A nanobody against a Providencia HEAT repeat protein, mutant by mutant

The target, a HEAT repeat domain-containing protein from Providencia, or possibly one domain of it: MDKVIVGMLTKLTFRVNDEIKIAAISALGDFKATIEYNDAIIRIIDLCQDPNKEVAVSAINTLSKLSIYFLHSSLPKH

The starting binder, a nanobody of 123 residues: QVQLQESGGGLVQAGGSLRLSCTASGRTSILNVMGWFRQAPGKEREFVATVALGGGRTDYADSVKGRFTISRDNAKNTVYLQMNSLKPEDTAVYYCAASVIGMRRGEEYYAYWGQGTQVTVSS

Backbone model:
Amino acid sequence: MDKVIVGMLTKLTFRVNDEIKIAAISALGDFKATIEYNDAIIRIIDLCQDPNKEVAVSAINTLSKLSIYFLHSSLPKH
Amino acid sequence: QVQLQESGGGLVQAGGSLRLSCTASGRTSILNVMGWFRQAPGKEREFVATVALGGGRTDYADSVKGRFTISRDNAKNTVYLQMNSLKPEDTAVYYCAASVIGMRRGEEYYAYWGQGTQVTVSS
Repeated sequence: MDKVIVGMLTKLTFRVNDEIKIAAISALGDFKATIEYNDAIIRIIDLCQDPNKEVAVSAINTLSKLSIYFLHSSLPKH
Repeated sequence: QVQLQESGGGLVQAGGSLRLSCTASGRTSILNVMGWFRQAPGKEREFVATVALGGGRTDYADSVKGRFTISRDNAKNTVYLQMNSLKPEDTAVYYCAASVIGMRRGEEYYAYWGQGTQVTVSS
């Protein structure tokens, strides 16, 4: 279940529509299981540099929320 | 877009030592963990050792504790596996692996893999 949900949300972040991207990014941040999937974390990191400021801010906030779940976190902070 | 390249494999007699190296290139700043897995003929790939790149914390499979040491050189984007007191059972292809998430033993948690380097320990 978690793999399917995280995978689907990650795929939605590749949609052209920025509102869909932001919704998917935010949903990934509300789902603790996200921290178990490299592709999701890599995508969120990439989105922190999105040319759309609202997407980038959403990705930065989501990464910050997920960092709580990394008990020995070594995620880059930019 | 991370590439891993292993080196240092070879043939060694039981009781001997080898040092494996793995150098990461490309987008290395996102990596949090690097480590080693191995696959012996006819067996599933198994966890050997990992090191956290941020703090240097290590984890080892029970079968290698006390004999193998993983270390890192972040300036060179390189990790090393020092293998001492080698046994024929250590014969395998050794794979370097890397991840952007926390330390895990399951191979499914690693996003990037090297091509593998053969280690053969003769009796």

The nanobody began on a largely helical site, where the target's polar E36 and N38 lay beside hydrophobic I41, I42 and F70. CDR3 made most of the contacts, and CDR1 added a salt bridge to target D46. Numbering is sequential along each chain and follows no antibody scheme. All structures and binding effects here were computed, and none was measured. Each mutant was made from the parent, meaning the best design up to that point.

I101V shortened a CDR3 isoleucine that packed against target E36, N38, I41 and F70. The variant was predicted to be detrimental and was dropped. It could not be placed on the target with confidence. Valine is only one carbon smaller, so the position probably needed reach as well as hydrophobicity.

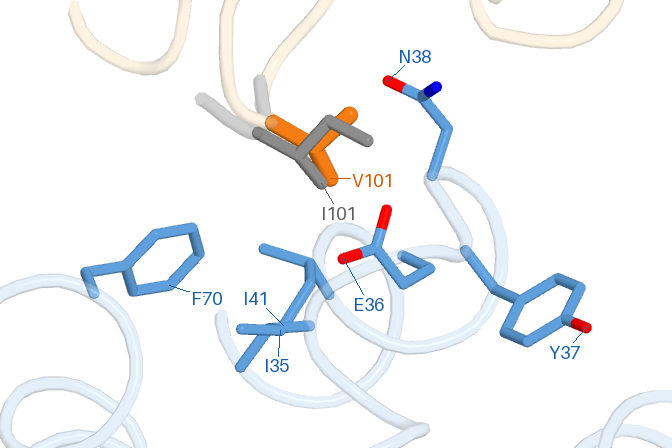
I101V near target I35, E36, N38, I41 and F70, with the old side chain gray, the new one orange and the target's residues blue. Each close-up shows one of several predicted models, with close polar atoms joined by dashes; the text counts only contacts that most of the models share.

R104M replaced the CDR3 arginine that formed a salt bridge with target E36. With this mutation, the predicted interaction was badly undermined, and the parent stayed. No reliable binding mode emerged. Methionine is long and flexible but uncharged, which suggests that pairing with the glutamate helped hold the starting complex together.

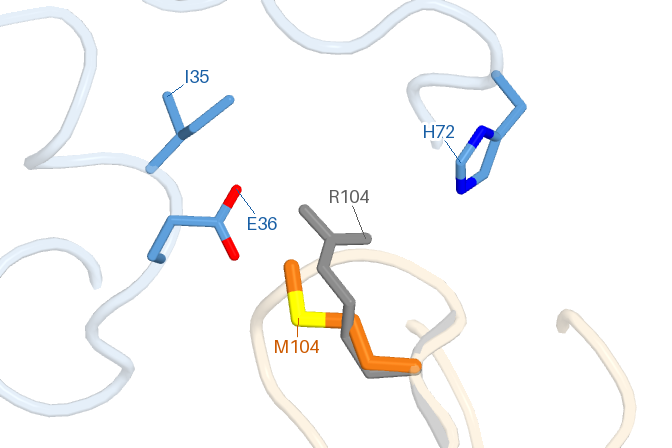
R104M laid onto the parent's pose, with target I35, E36 and H72.

R27M made the same exchange in CDR1, where the arginine was paired with target D46. Judged against the parent, it diminished predicted binding and was set aside. Its placement was also uncertain. Methionine may have given up the salt bridge without offering anything in return, though that did not establish a need for charge here.

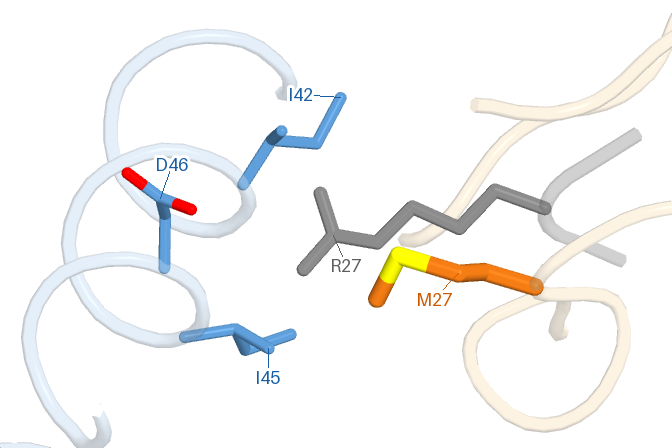
R27M beside target I42, I45 and D46.

S99K+M103L changed two CDR3 residues, a serine hydrogen-bonded to target N38 and a methionine with no persistent contact. The pair was predicted to be beneficial and became the parent. The nanobody shifted on the target. K99 formed a salt bridge with target E36, while L103 hydrogen-bonded to E36 through its backbone and packed against target F70 and S74. Binder R104 traded target E36 for D2, and binder I101 lost its packing on E36 and N38. Binder V33 now reached target F70, and binder R57 reached S74. Wider coverage of that patch plausibly helped, but neither mutation could be credited separately.

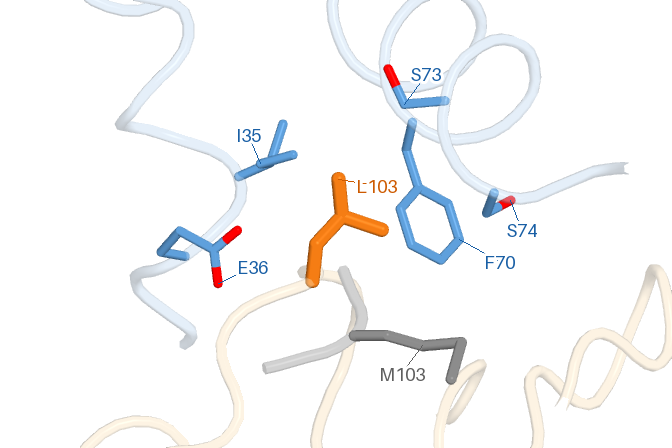
M103L with target I35, E36, F70, S73 and S74, the old binder laid onto the new pose.

G102V added a branched side chain to a CDR3 glycine that only grazed target I35, E36 and F70. The modelled interaction was severely undermined by the change, which was not kept. There was no trustworthy pose to inspect. A lightly touching glycine can look like spare room, but this one may have sat too close to the target, or in too tight a turn, to accept valine.

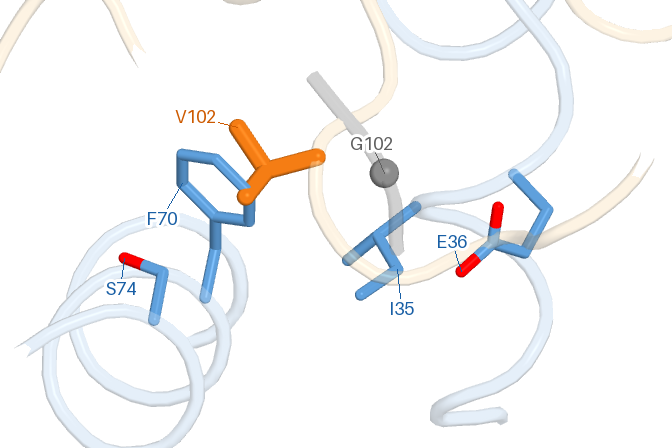
G102V laid onto the parent's pose, near target I35, E36, F70 and S74.

V33P altered the CDR1 valine that rested against target F70. Relative to the parent, it weakened predicted binding and was discarded. The nanobody adopted a different pose, in which the proline had no lasting contact with the target. Proline restricts the backbone and removes its amide hydrogen, so it may have disturbed the local fold as well as the packing on the aromatic ring.

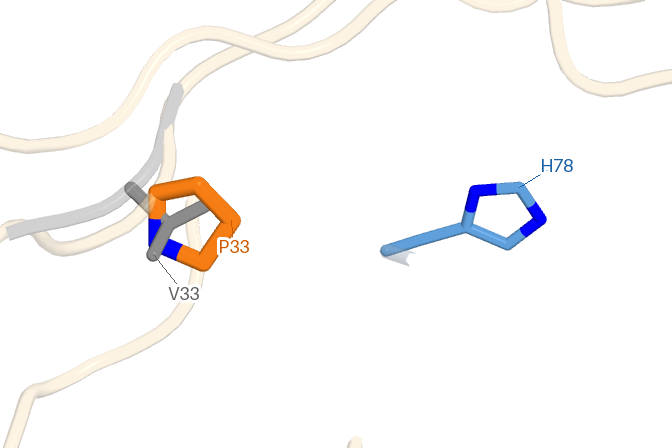
V33P with target H78, the old binder laid onto the new pose.

G102L+L103E changed the same glycine together with the leucine next to it, which packed on target F70 and S74 and made a backbone hydrogen bond to E36. The computed verdict was strongly detrimental, leaving the parent in place. The complex could not be modelled confidently. Leucine may have crowded position 102, and glutamate would have brought negative charge near both a phenyl ring and the target's acidic E36. Either could have been responsible.

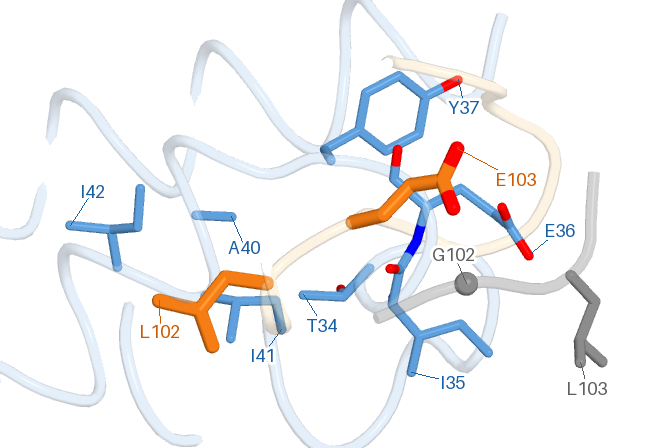
G102L+L103E laid onto the parent's pose, with target residues including I35, E36, Y37 and I41.

K99S+G102L put leucine at 102 again and restored serine in place of the lysine paired with target E36. Together they greatly undermined the predicted interaction and were dropped. Again no dependable pose was found. Losing the salt bridge may have contributed, but the common thread with the other changes at 102 was removal of the glycine.

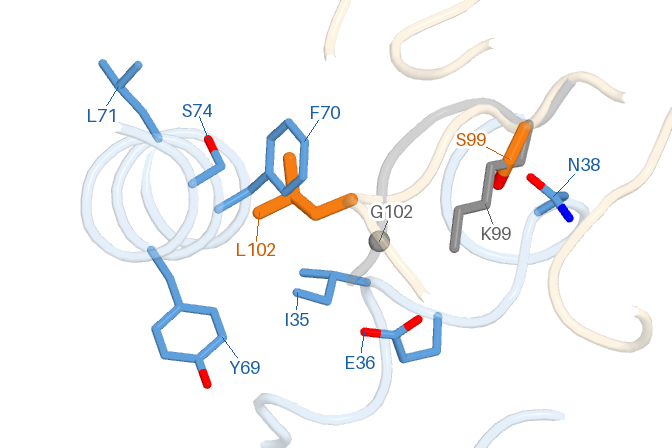
K99S+G102L laid onto the parent's pose, with target residues including I35, E36, N38 and F70.

L103W enlarged the leucine lying against target F70 and S74. Compared with the parent, it left predicted binding about the same, so leucine was retained. Tryptophan preserved that packing and the backbone hydrogen bond to target E36, and it also packed against and hydrogen-bonded to target S73. The position evidently had room for a large ring, though the contacts did not explain why the additions brought no gain.

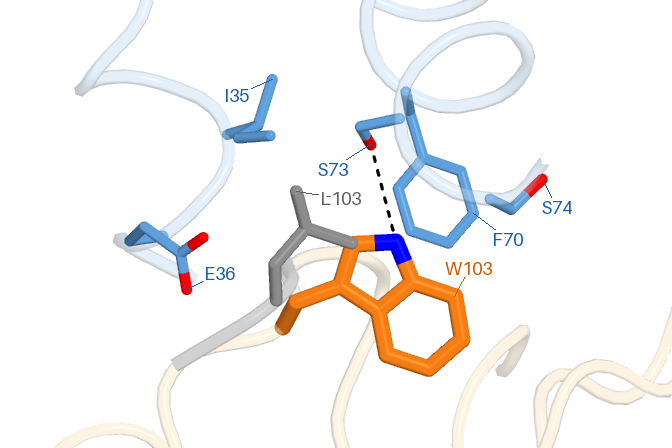
L103W among target I35, E36, F70, S73 and S74.

G102M tried an unbranched, flexible side chain at the glycine skimming target I35, E36 and F70. This variant was predicted to be highly detrimental and went no further. It too lacked a credible pose. Since methionine fared as poorly as valine, branching alone was unlikely to be the trouble, and the position seemed to need glycine's small size or backbone freedom.

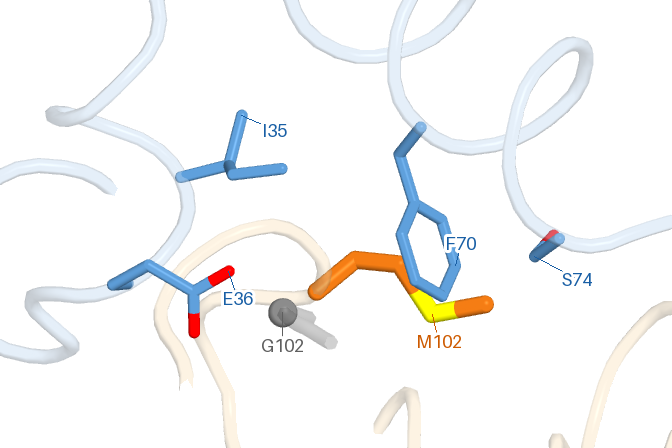
G102M laid onto the parent's pose, near target I35, E36, F70 and S74.

I101W put a large aromatic residue in place of the isoleucine, which in this parent packed against target I35, I41 and F70. Owing to this mutation, the predicted interaction was greatly reinforced, and the mutant became the parent. Tryptophan kept those partners and extended to target L63, L66 and S67, while binder L103 gained packing on target S73. The indole appeared to fill a mostly hydrophobic pocket between helices that isoleucine had only partly occupied. That reading also fitted the earlier setback with the smaller valine.

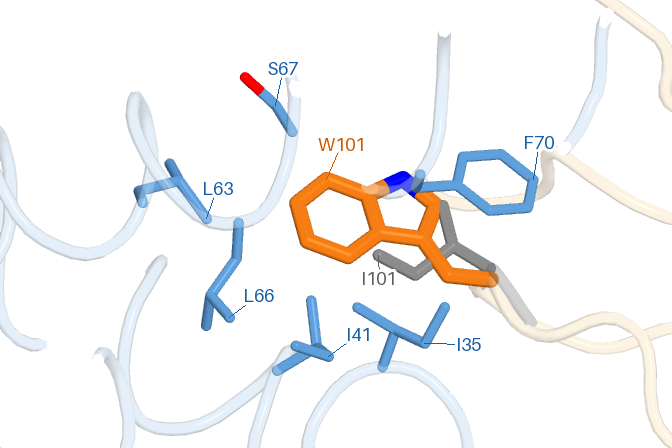
I101W among target I35, I41, L63, L66, S67 and F70.

R27Y returned to the CDR1 arginine and its salt bridge with target D46. Judged against the parent, it improved predicted binding and was carried forward. The tyrosine gave up the salt bridge and merely brushed target I45, so the contacts did not account for the gain. Methionine had done worse here, but in the starting design, and the difference could have come from either the side chain or the changed background.

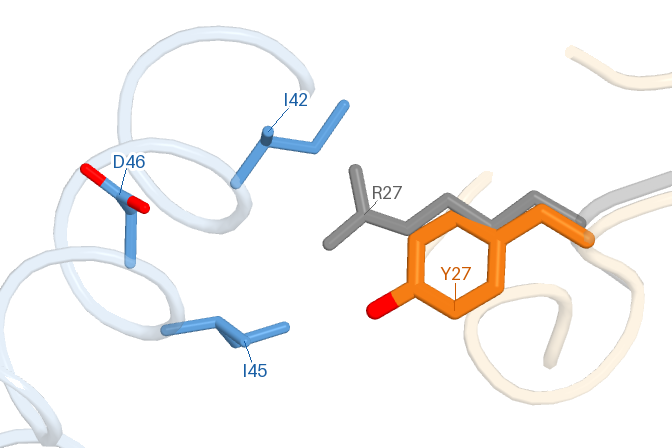
R27Y beside target I42, I45 and D46.

K99R exchanged one positive residue for another in CDR3, where the lysine by now made only glancing contact with target E36 and N38. The computed effect was inconsequential, and lysine stayed. Arginine formed a salt bridge with target E36 and a hydrogen bond to its backbone. Such polar contacts may do little more than repay the cost of shedding water and immobilizing a long side chain.

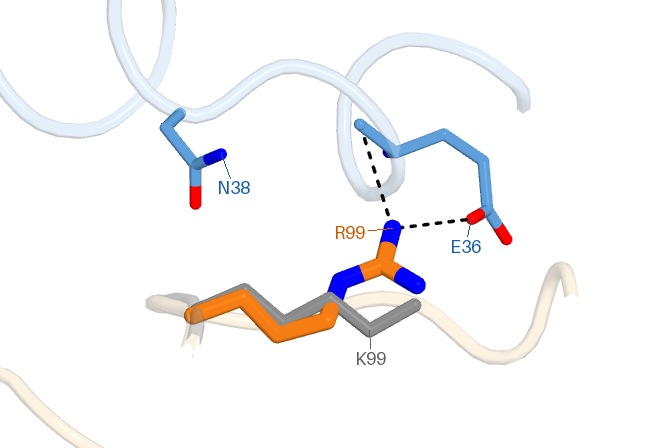
K99R with target E36 and N38.

G55Y+G102K replaced two glycines. G55 in CDR2 lightly touched target S74, L75 and P76, and G102 now made a backbone-to-backbone hydrogen bond with target I35. With both changed, the predicted interaction was severely undermined, and the parent was kept. No convincing complex was obtained. The close backbone approach at 102 offered a likely reason why side chains there kept doing badly, and the tyrosine's own effect could not be separated out.

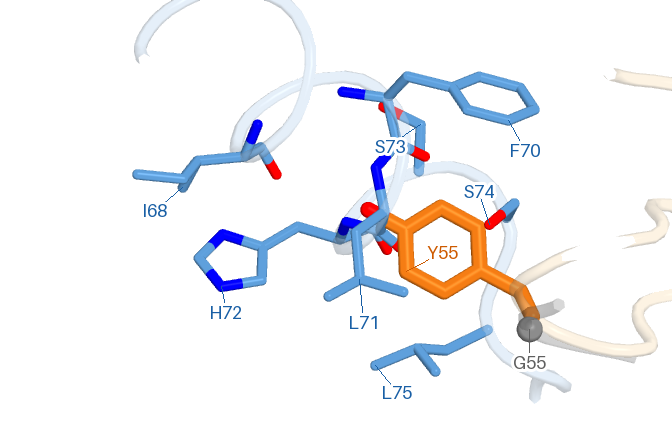
G55Y laid onto the parent's pose, with target residues including F70, S73, S74 and L75.

G55P changed only the CDR2 glycine at the edge of target S74, L75 and P76. Against the parent, it reduced predicted binding and was not adopted. Proline made no sustained contact, binder A52 lost its packing on target S74, and binder R57 lost its hydrogen bonds to the backbone of target S73 and S74. The rigid residue probably reshaped CDR2 and pulled its neighbors out of position.

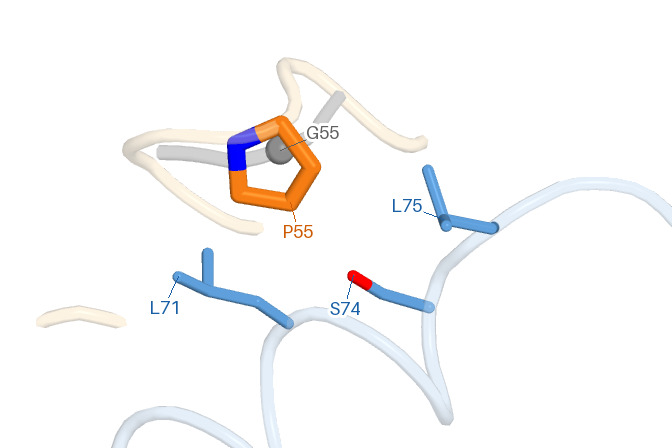
G55P near target L71, S74 and L75.

R57I+Y112I altered both CDR2 and CDR3. R57 hydrogen-bonded to the backbone of target S73 and S74 and packed along S74, L75 and K77, despite sharing a positive charge with that lysine. Y112 only grazed target I42. The pair was predicted to be strongly detrimental and was dropped. I57 kept just the packing on target S74, I112 had no consistent contact, and binder A52 came off S74. The lost arginine contacts seemed the likelier cause, outweighing any relief of charge repulsion, but neither mutation was tested alone.

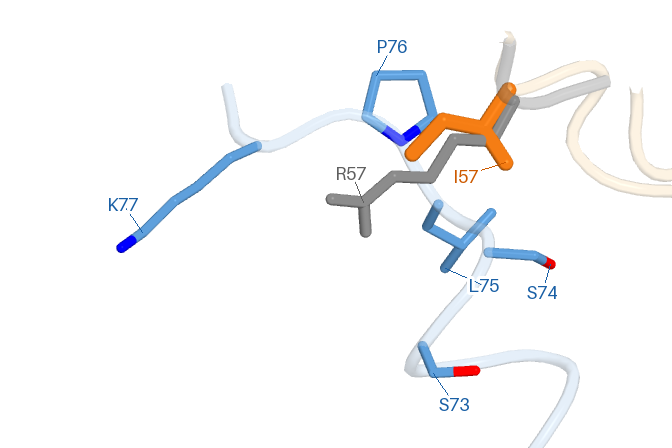
R57I with target S73, S74, L75, P76 and K77.

The best design overall carried R27Y+S99K+I101W+M103L. It had a confidently modelled interface and was predicted to bind far better than the starting nanobody.

Its sequence: QVQLQESGGGLVQAGGSLRLSCTASGYTSILNVMGWFRQAPGKEREFVATVALGGGRTDYADSVKGRFTISRDNAKNTVYLQMNSLKPEDTAVYYCAAKVWGLRRGEEYYAYWGQGTQVTVSS

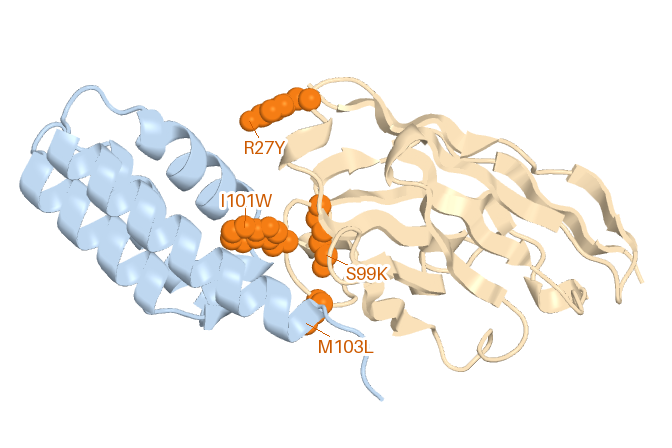
The whole final complex, with the target pale blue, the binder pale orange and the side chains that differ from the start shown as orange spheres.

For this target, the predictions favored a large aromatic residue at binder position 101, filling the pocket lined by target I35, I41, L63, L66, S67 and F70. Next to it they favored glycine at 102, with its backbone against target I35, and leucine or tryptophan at 103, against target F70. Binder V100, Y109 and A111 gathered around target N38, and binder I30 and V100 covered target I42, although these positions were never varied. Arginine at 104 paired with target D2 and also contacted E36 and Y37. Lysine and arginine served equally at 99, and tyrosine was preferred to arginine at 27 for reasons that remained unclear. Outside CDR3, the favored arrangement kept valine at 33 on target F70, glycine at 55, and arginine at 57 along target S73 to K77.

The predictions argued against shrinking 101, replacing the glycine at 102, or putting proline at 33 or 55. Methionine at 27 or 104 was also disfavored, though tested only in the starting design. Extra hydrogen bonds and salt bridges did not guarantee better predicted binding, and the largest gain came with fuller packing of the hydrophobic pocket.